# Designing a nanobody against a bacterial plasmid stabilization protein

A tryptophan near the start of the chain is the landmark of this site on a bacterial plasmid stabilization protein. It lies on a strand, beside a helical surface that mixes hydrophobic and charged side chains.

Target sequence: MNYWLHPGAQEDLREAAEFYREQGGTTLSRSLLAEFEHSVSLLLQYPGLGAIWRYGKRRLVMRRFRHALIYVVMGDQIRILAVAHHSRRPGYWRGRR

Starting nanobody (VHH): QVQLQESGGGLEQPGGSLRLSCATSGVILNVHGEGWYRQAPGKQRELVATFKFTFFPKYADFVEGRFTISRDNAKNTVYLQMNGLRPEDTAVYYCHAKLNPGGSYRQGDYWGQGTQVTVSS

Co-folded model of the target and the binder:
């Protein structure tokens, strides 16, 4: 099983990393990346780990950050559609496939 | 089809500078990783510098702060600014990208043809 990161989710991740760099420097932004990669590794082992969520998606909350992975399971692939901060407009990622 | 084209190599004196460019052409859905590798005669290809997810830079230890990776997102071009060049930096430098071409959810690895960097002793 592999994963695909939607361009919008990659931009979400970049924005999060920049925010945390401003808050706590390179150390904090690299912790975000590590948590993201750990969360993805869990989804690759347990595709159903995230809660069933809106618009036919699943949601896995990142433990140490105020972000969730919005994803779908498509055959042998996890498609990560968003790295959503909890204060973002609900469903801003709705059109992502 | 996706293609990578390096430029900017050449001959330089120790302590000098060069800037390498890698332009990526073709229809691209997403870029997961990109950067620079080098290979000297008789040695294995080694990482010099990379971006993960176009943002998270990583440098090999031998760079010692002398090289800087950057990118122009509008042009899909990655740069390697090399300062303080040493004779041991002599190698063919290769651009690498891990990306999804247009119409594909599968990542591919793409390499440029290489550009020679020579630092005289």
């Amino acid at each position: 099983m592999n994963y695909w990161l939607h361009p919008g989710a990659q931009e979400d991740l970049r924005e999060a990393a920049e925010f945390y760099r401003e808050q706590g420097g390179t150390t904090l932004s690299r912790s975000l990346l590590a948590e993201f990669e750990h969360s993805v590794s869990l989804l690759l082992q347990y595709p159903g780990l995230g809660a069933i969520w809106r618009y036919g998606k699943r949601r896995l909350v990142m433990r140490r950050f105020r972000h969730a992975l919005i994803y779908v399971v498509m055959g042998d692939q996890i498609r990560i559609l968003a790295v959503a901060h909890h204060s973002r407009r609900p469903g801003y990622w709705r059109g992502r496939r | 089809q996706v293609q990578l084209q390096e430029s900017g190599g050449g001959l330089e004196q120790p302590g000098g500078s060069l800037r390498l460019s890698c332009a990526t052409s073709g229809v691209i859905l997403n870029v997961h990783g990109e950067g620079w590798y080098r290979q000297a005669p008789g040695k294995q290809r080694e990482l010099v510098a990379t971006f993960k997810f176009t943002f998270f830079p990583k440098y090999a230890d031998f760079v010692e702060g002398r090289f800087t990776i950057s990118r122009d997102n509008a042009k899909n071009t990655v740069y390697l600014q090399m300062n303080g060049l040493r004779p041991e930096d002599t190698a063919v430098y290769y651009c690498h990208a891990k990306l999804n071409p247009g119409g594909s959810y599968r990542q591919g690895d793409y390499w440029g043809q290489g550009t020679q960097v020579t630092v005289s002793s």

All structures and outcomes here are computed, not measured. Numbering runs sequentially along each chain, without an antibody scheme. Every mutation is in one of the nanobody's binding loops (CDRs), and each design is compared with the baseline, the best design so far.

## Phenylalanine 55 to aspartate

Would mutating phenylalanine 55 to aspartate improve on the starting design?

Result: No, it is a predicted setback. In CDR2, Phe55 rests against the target's Arg14 and Ala17. Aspartate could in principle pair with the arginine, but this design has no reliable pose, suggesting that nonpolar contact matters more here.

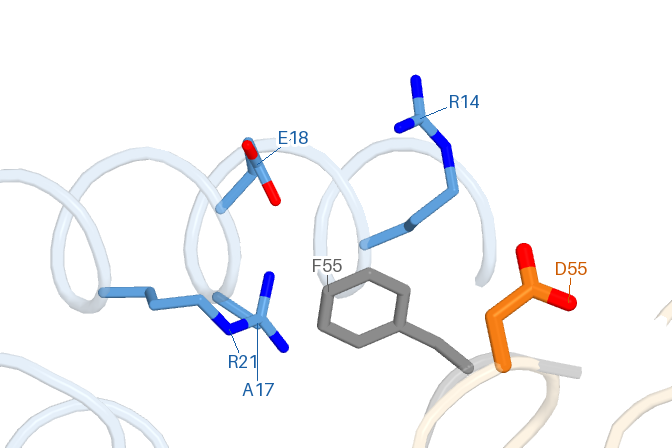
Phenylalanine 55 to aspartate, overlaid on the baseline pose near Arg14 and Ala17, with the old side chain gray, the new one orange and target residues blue. Only one of the repeated predictions is pictured each time, with dashes for its possible hydrogen bonds; the discussion ignores those that don't recur across predictions.

## Valine 31 to tyrosine

Does valine 31 to tyrosine bring stronger binding?

Result: No, predicted binding weakens. Val31 in CDR1 hydrogen-bonds to the target's Gln10 through its backbone. Tyrosine could keep that bond, so the contacts do not explain why its placement becomes uncertain.

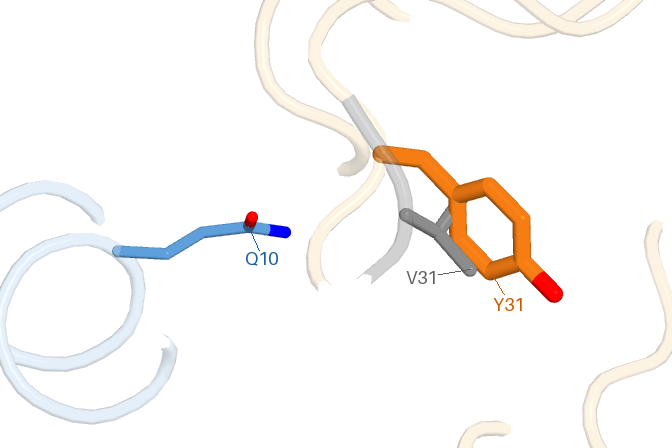
Valine 31 to tyrosine, beside the target's Gln10.

## Asparagine 30 to alanine

With asparagine 30 mutated to alanine, is the complex more or less stable?

Result: Less stable, by prediction. Asn30 in CDR1 hydrogen-bonds to the backbone of the target's Leu5. Alanine's methyl group cannot do this, which may be why no dependable pose emerges.

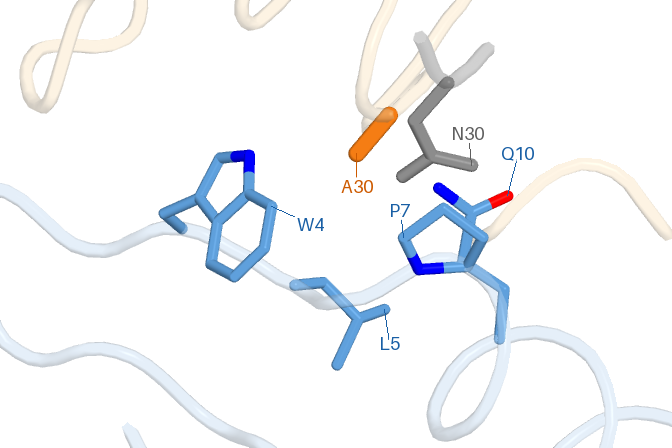
Asparagine 30 to alanine, near the target's Trp4, Leu5 and Gln10.

## Asparagine 30 to serine

What is the verdict on asparagine 30 to serine?

Result: Unfavourable; predicted binding goes down. Serine can hydrogen-bond, yet the pose is uncertain here too. Its shorter side chain may not reach the target's Leu5 backbone as the asparagine amide does.

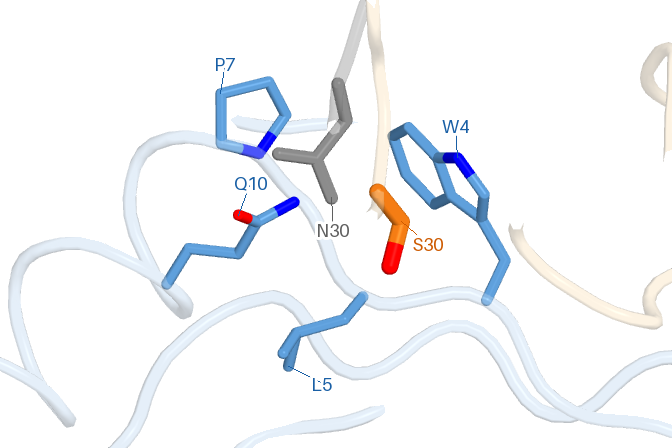
Asparagine 30 to serine, with the target's Trp4, Leu5 and Gln10.

## Phenylalanine 56 to threonine

Is it true that phenylalanine 56 to threonine impairs recognition of the target?

Result: True, recognition is predicted to suffer. Phe56 in CDR2 lies against the target's helical Leu33. Small, polar threonine probably covers that leucine poorly, and the design finds no convincing placement.

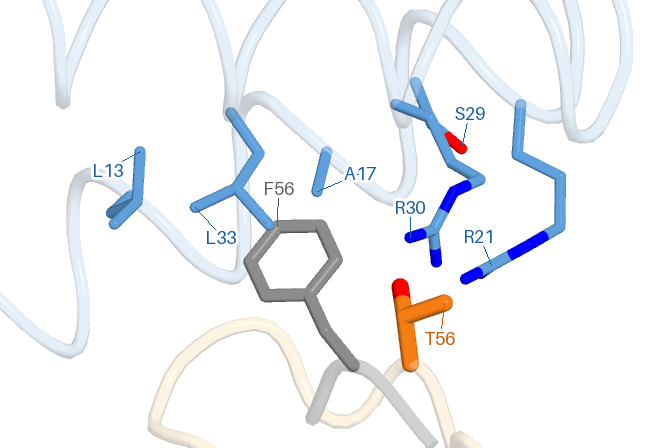
Phenylalanine 56 to threonine, overlaid on the baseline pose near the target's Leu13, Ala17 and Leu33.

## Tyrosine 105 to serine

How does tyrosine 105 to serine change engagement with the target?

Result: Predicted engagement is about unchanged. Tyr105 in CDR3 touches the target's Trp4 and Arg79, and its backbone hydrogen-bonds to Gln77. Serine keeps only that bond, and the binder's Val31 loses its bond to the target's Gln10. The ring appears to contribute little, and the starting design remains the baseline.

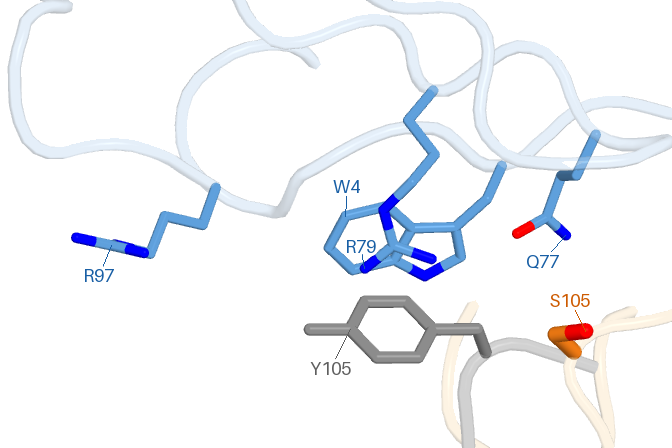
Tyrosine 105 to serine, near the target's Trp4, Gln77 and Arg79.

## Phenylalanine 53 to threonine

Would phenylalanine 53 to threonine be a step up from the baseline?

Result: No, the prediction is a step back. Phe53 in CDR2 nestles among the target's Leu5, Gln10, Leu13, Leu33 and Phe36, with a backbone hydrogen bond to Gln10. Threonine yields no trustworthy pose, probably because it leaves this largely hydrophobic pocket underfilled.

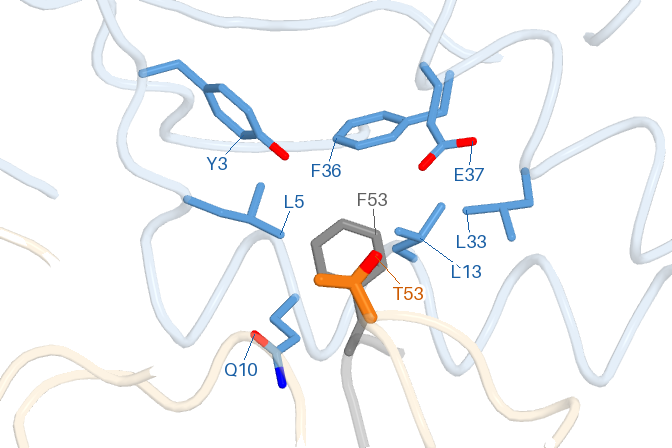
Phenylalanine 53 to threonine, overlaid on the baseline pose among the target's Leu5, Leu13, Leu33 and Phe36.

## Phenylalanine 56 to isoleucine

Does phenylalanine 56 to isoleucine tighten binding?

Result: No, binding is expected to weaken. Isoleucine is hydrophobic, like the ring it replaces against the target's Leu33, yet the pose is unreliable. Together with threonine, this suggests that the position needs a broad aromatic surface.

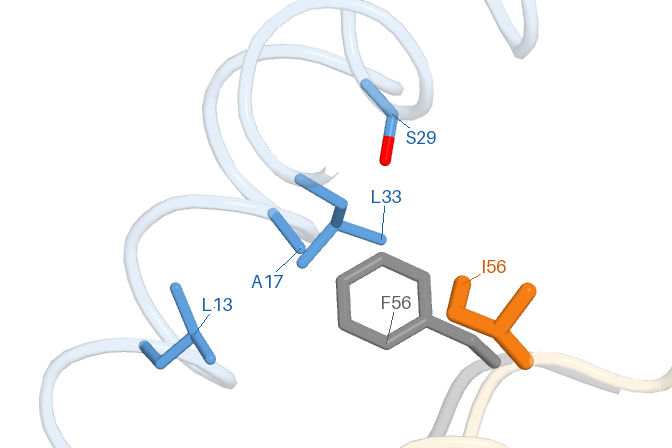
Phenylalanine 56 to isoleucine, near the target's Leu13, Ala17 and Leu33.

## Glutamine 107 to tyrosine

If glutamine 107 is mutated to tyrosine, does the complex gain or lose stability?

Result: It gains predicted stability. Gln107 in CDR3 only grazes the target's Tyr3, whereas tyrosine lays its ring against Asn2. Elsewhere, the binder's Asn30 gains packing with the target's Trp4 and Leu5, and Phe53 trades packing against Gln10 for Glu37. The binder also loses the Val31 bond to Gln10 and the His32 contact with Leu5. The benefit may come from the ring or from this wider resettling. This design becomes the baseline.

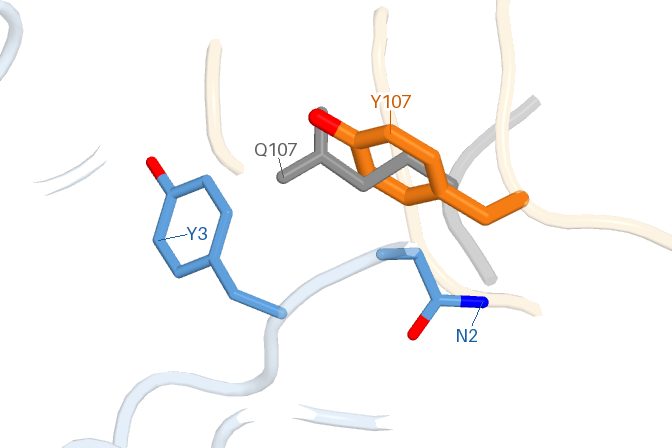
Glutamine 107 to tyrosine beside the target's Asn2 and Tyr3, with the old binder overlaid on the new pose.

## Threonine 54 to asparagine and phenylalanine 55 to isoleucine

What is the verdict on threonine 54 to asparagine together with phenylalanine 55 to isoleucine?

Result: Favourable; predicted binding goes up. Thr54's hydrogen bond to the target's Gln10 dwindles to a faint touch with asparagine. Phe55, by now contacting the target's Leu13, Arg14, Ala17 and Leu33, gives way to an isoleucine touching only the first two.

Their neighbours adjust: the binder's Phe56 leaves Arg30 for Leu13 and Ala17, Lys52 gains Leu33, and Phe53 loses Glu37. CDR2 may fit the helices better overall, though this design cannot separate the two mutations. Both enter the baseline.

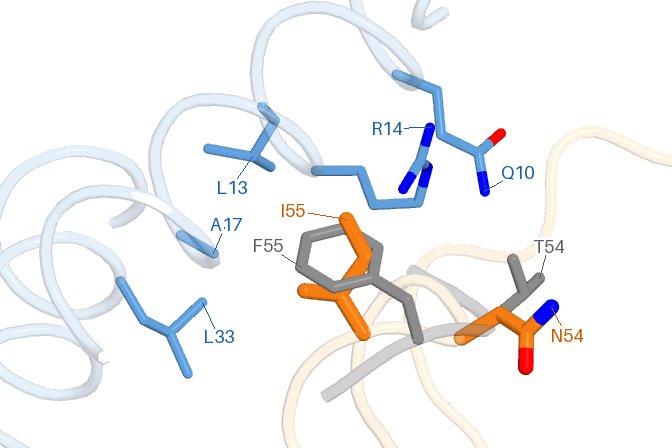
Threonine 54 to asparagine and phenylalanine 55 to isoleucine, near the target's Gln10, Leu13 and Arg14.

## Phenylalanine 53 to tyrosine

Is it true that phenylalanine 53 to tyrosine impairs recognition?

Result: Not true; predicted recognition improves. Tyrosine keeps the contacts with the target's Leu5, Leu13, Leu33 and Phe36, and the backbone bond to Gln10. It adds packing and hydrogen bonds with Tyr3 and Glu37. The ring apparently fills the pocket while the hydroxyl satisfies its polar rim. Tyr53 is carried forward.

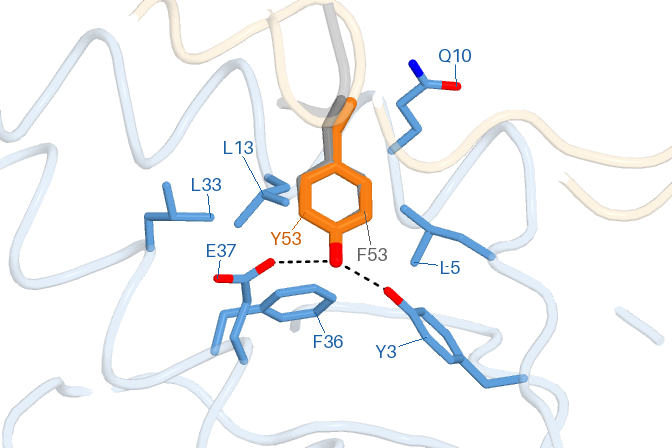
Phenylalanine 53 to tyrosine, among the target's Tyr3, Leu5, Leu33, Phe36 and Glu37.

## Isoleucine 55 to phenylalanine

How does isoleucine 55 to phenylalanine affect engagement?

Result: It weakens predicted engagement. The restored ring keeps the target's Leu13 and Arg14 and adds Ala17, but the binder's Phe56 shifts off Leu13 and Ala17 onto Arg30. The two rings seem to compete for one patch. Isoleucine is thus preferred in this background, perhaps because it leaves its neighbour room.

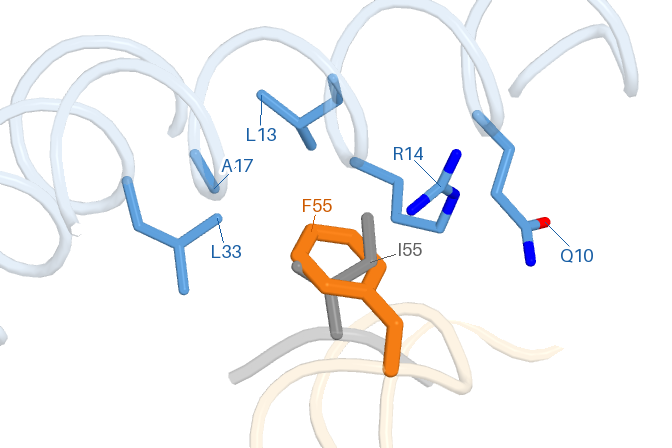
Isoleucine 55 to phenylalanine, near the target's Leu13, Arg14 and Ala17.

## Tyrosine 53 to arginine

Would tyrosine 53 to arginine improve on the baseline?

Result: No, it is a large predicted setback. Arginine might pair with the target's Glu37, but it gives up the ring that fits among Leu5, Leu13, Leu33 and Phe36. No credible pose forms, plausibly because burying a charge there is costly.

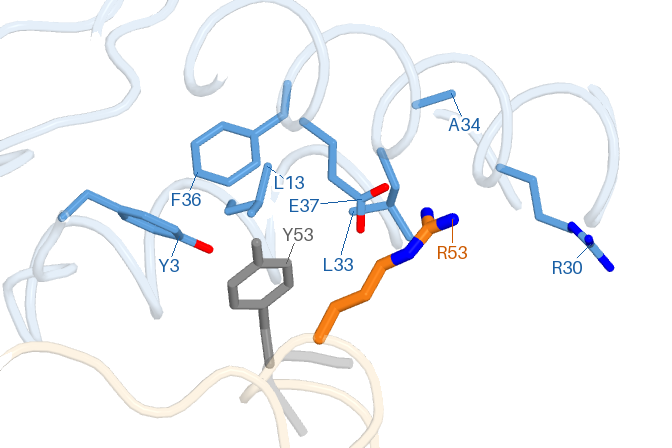
Tyrosine 53 to arginine, near the target's Tyr3, Leu33, Phe36 and Glu37.

## Asparagine 30 to glycine

Does asparagine 30 to glycine strengthen binding?

Result: No, predicted binding weakens sharply. In this baseline, Asn30 touches the target's Trp4 and Leu5 as well as bonding to the Leu5 backbone. Glycine has no side chain for either job and may loosen the loop, and the pose is left in doubt.

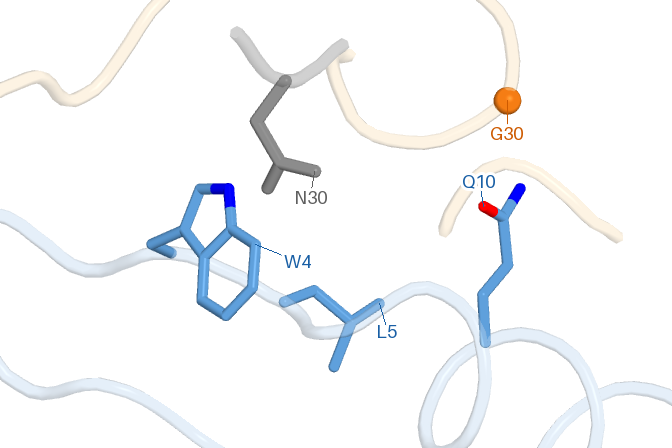
Asparagine 30 to glycine, overlaid on the baseline pose beside the target's Trp4 and Leu5.

## Tyrosine 53 to lysine

Does tyrosine 53 to lysine make the complex more or less stable?

Result: Much less stable, as modelled. Lysine's flexible, charged chain is probably a poor substitute for a ring that fills the pocket and bonds to the target's Tyr3 and Glu37. As with arginine, no reliable placement appears.

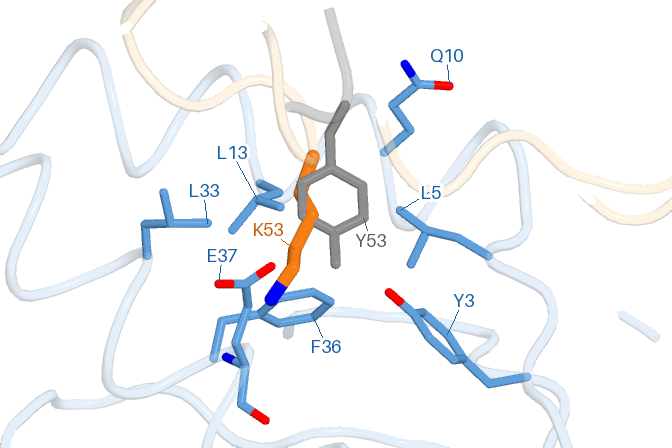
Tyrosine 53 to lysine, overlaid on the baseline pose near the target's Tyr3, Leu33, Phe36 and Glu37.

## Asparagine 30 to tryptophan

What is the verdict on asparagine 30 to tryptophan?

Result: Strongly unfavourable; predicted binding drops a long way. The bulky ring replaces the amide that bonds to the target's Leu5 backbone, and the pose is uncertain. Since smaller residues also fare worse, the position seems to need asparagine's particular reach and bonding geometry.

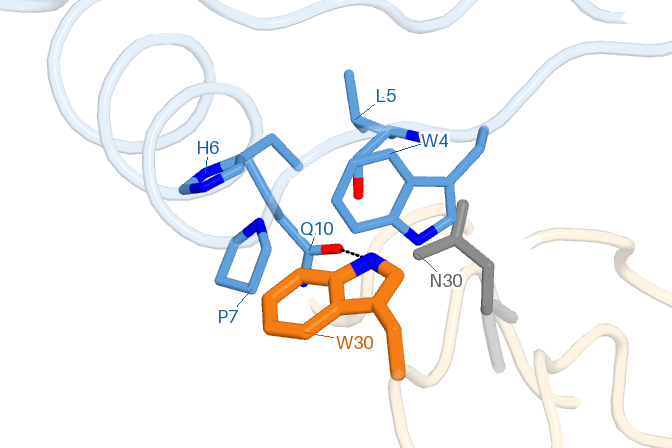
Asparagine 30 to tryptophan, near the target's Trp4, Leu5 and Pro7.

## Phenylalanine 56 to tryptophan

Is it true that phenylalanine 56 to tryptophan impairs recognition?

Result: Not true; recognition is predicted to improve. Tryptophan retains the target's Leu13, Ala17 and Leu33 and extends to Ser29, Arg30 and Leu32. It also hydrogen-bonds to Ser29's side chain and backbone. A wider ring with an NH donor seems well matched to this hydrophobic patch and its polar edge. Trp56 joins the baseline.

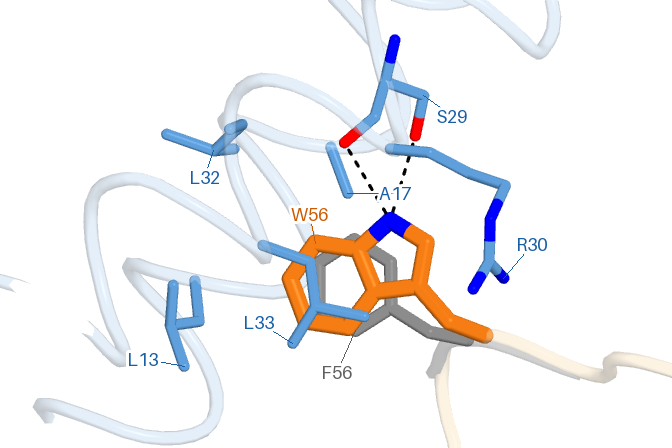
Phenylalanine 56 to tryptophan, among the target's Leu13, Ala17, Ser29, Leu32 and Leu33.

## Histidine 32 to phenylalanine and lysine 58 to aspartate

How does histidine 32 to phenylalanine, combined with lysine 58 to aspartate, change engagement?

Result: It greatly weakens predicted engagement. His32 in CDR1 now hydrogen-bonds to the backbone and side chain of the target's Tyr3, whereas phenylalanine only rests against it. In CDR2, Asp58 turns Lys58's like-charge contact with the target's Arg30 into a salt bridge.

The binder also loses Tyr53's packing with Tyr3, Asn100's bond to the Tyr3 backbone and Lys52's packing with Glu37. The disruption around Tyr3 probably outweighs the salt bridge, but neither mutation is tested alone.

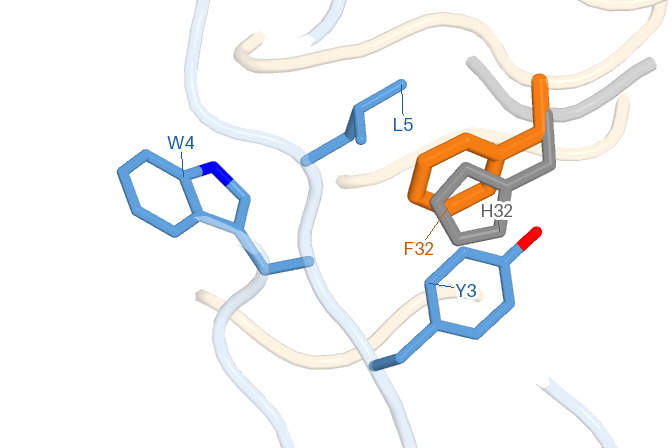
Histidine 32 to phenylalanine, beside the target's Tyr3, Trp4 and Leu5.

## Asparagine 100 to serine

Would asparagine 100 to serine be an advance on the baseline?

Result: No, it is a predicted setback. Asn100 in CDR3 hydrogen-bonds to the backbone of the target's Tyr3. Serine makes no consistent contact with the target, presumably because it is too short.

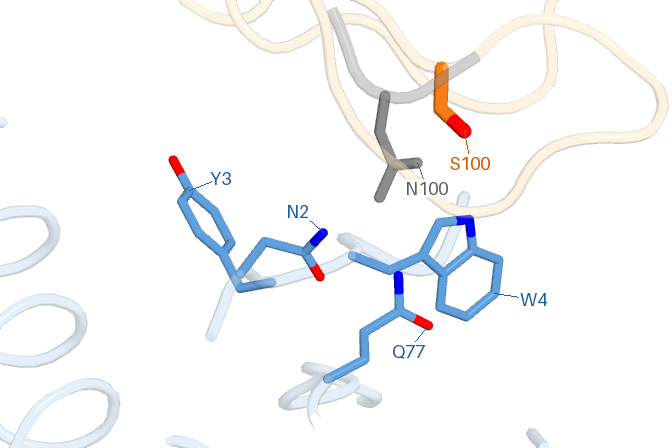
Asparagine 100 to serine, near the target's Asn2, Tyr3 and Trp4.

## The best design and what the target wants

The best design carries Tyr53, Asn54, Ile55, Trp56 and Tyr107. It is predicted to bind far better than the starting nanobody, and its interface is modelled with confidence.

Final sequence: QVQLQESGGGLEQPGGSLRLSCATSGVILNVHGEGWYRQAPGKQRELVATFKYNIWPKYADFVEGRFTISRDNAKNTVYLQMNGLRPEDTAVYYCHAKLNPGGSYRYGDYWGQGTQVTVSS

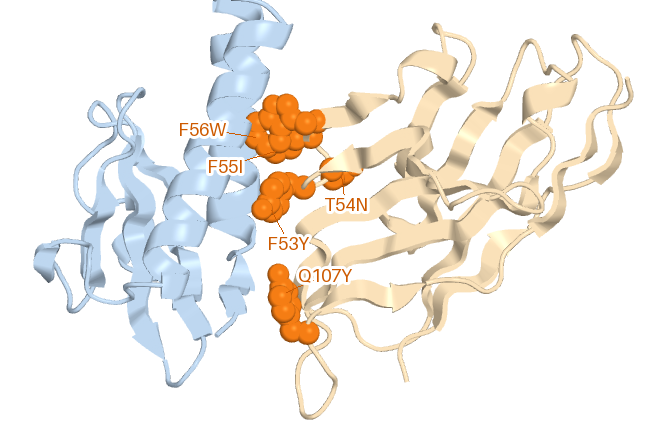
The final complex, with the target pale blue, the binder pale orange and side chains that differ from the start as orange spheres.

On the helical surface, the predictions favor aromatic rings that can also hydrogen-bond. The binder's Tyr53 fills the pocket formed by the target's Leu5, Leu33 and Phe36 and bonds to Tyr3, while Trp56 covers Leu13, Ala17 and Leu33 and bonds to Ser29. Between them, position 55 does best with a compact hydrophobic side chain. The binder's Lys52 keeps a salt bridge to the target's Glu37, though it is never varied.

Along the strand, the predictions favor polar side chains that reach the target's backbone: Asn30 for Leu5, and Asn100 and probably His32 for Tyr3. Tyrosine at 107 is a useful addition against the target's Asn2, while the ring at 105 appears dispensable in the starting design.

They argue against small or positively charged residues at 53, threonine or isoleucine at 56, aspartate at 55, tyrosine at 31, and replacing Asn30 or shortening Asn100. Extra contacts at one position are best avoided when they appear to displace a well-seated neighbour.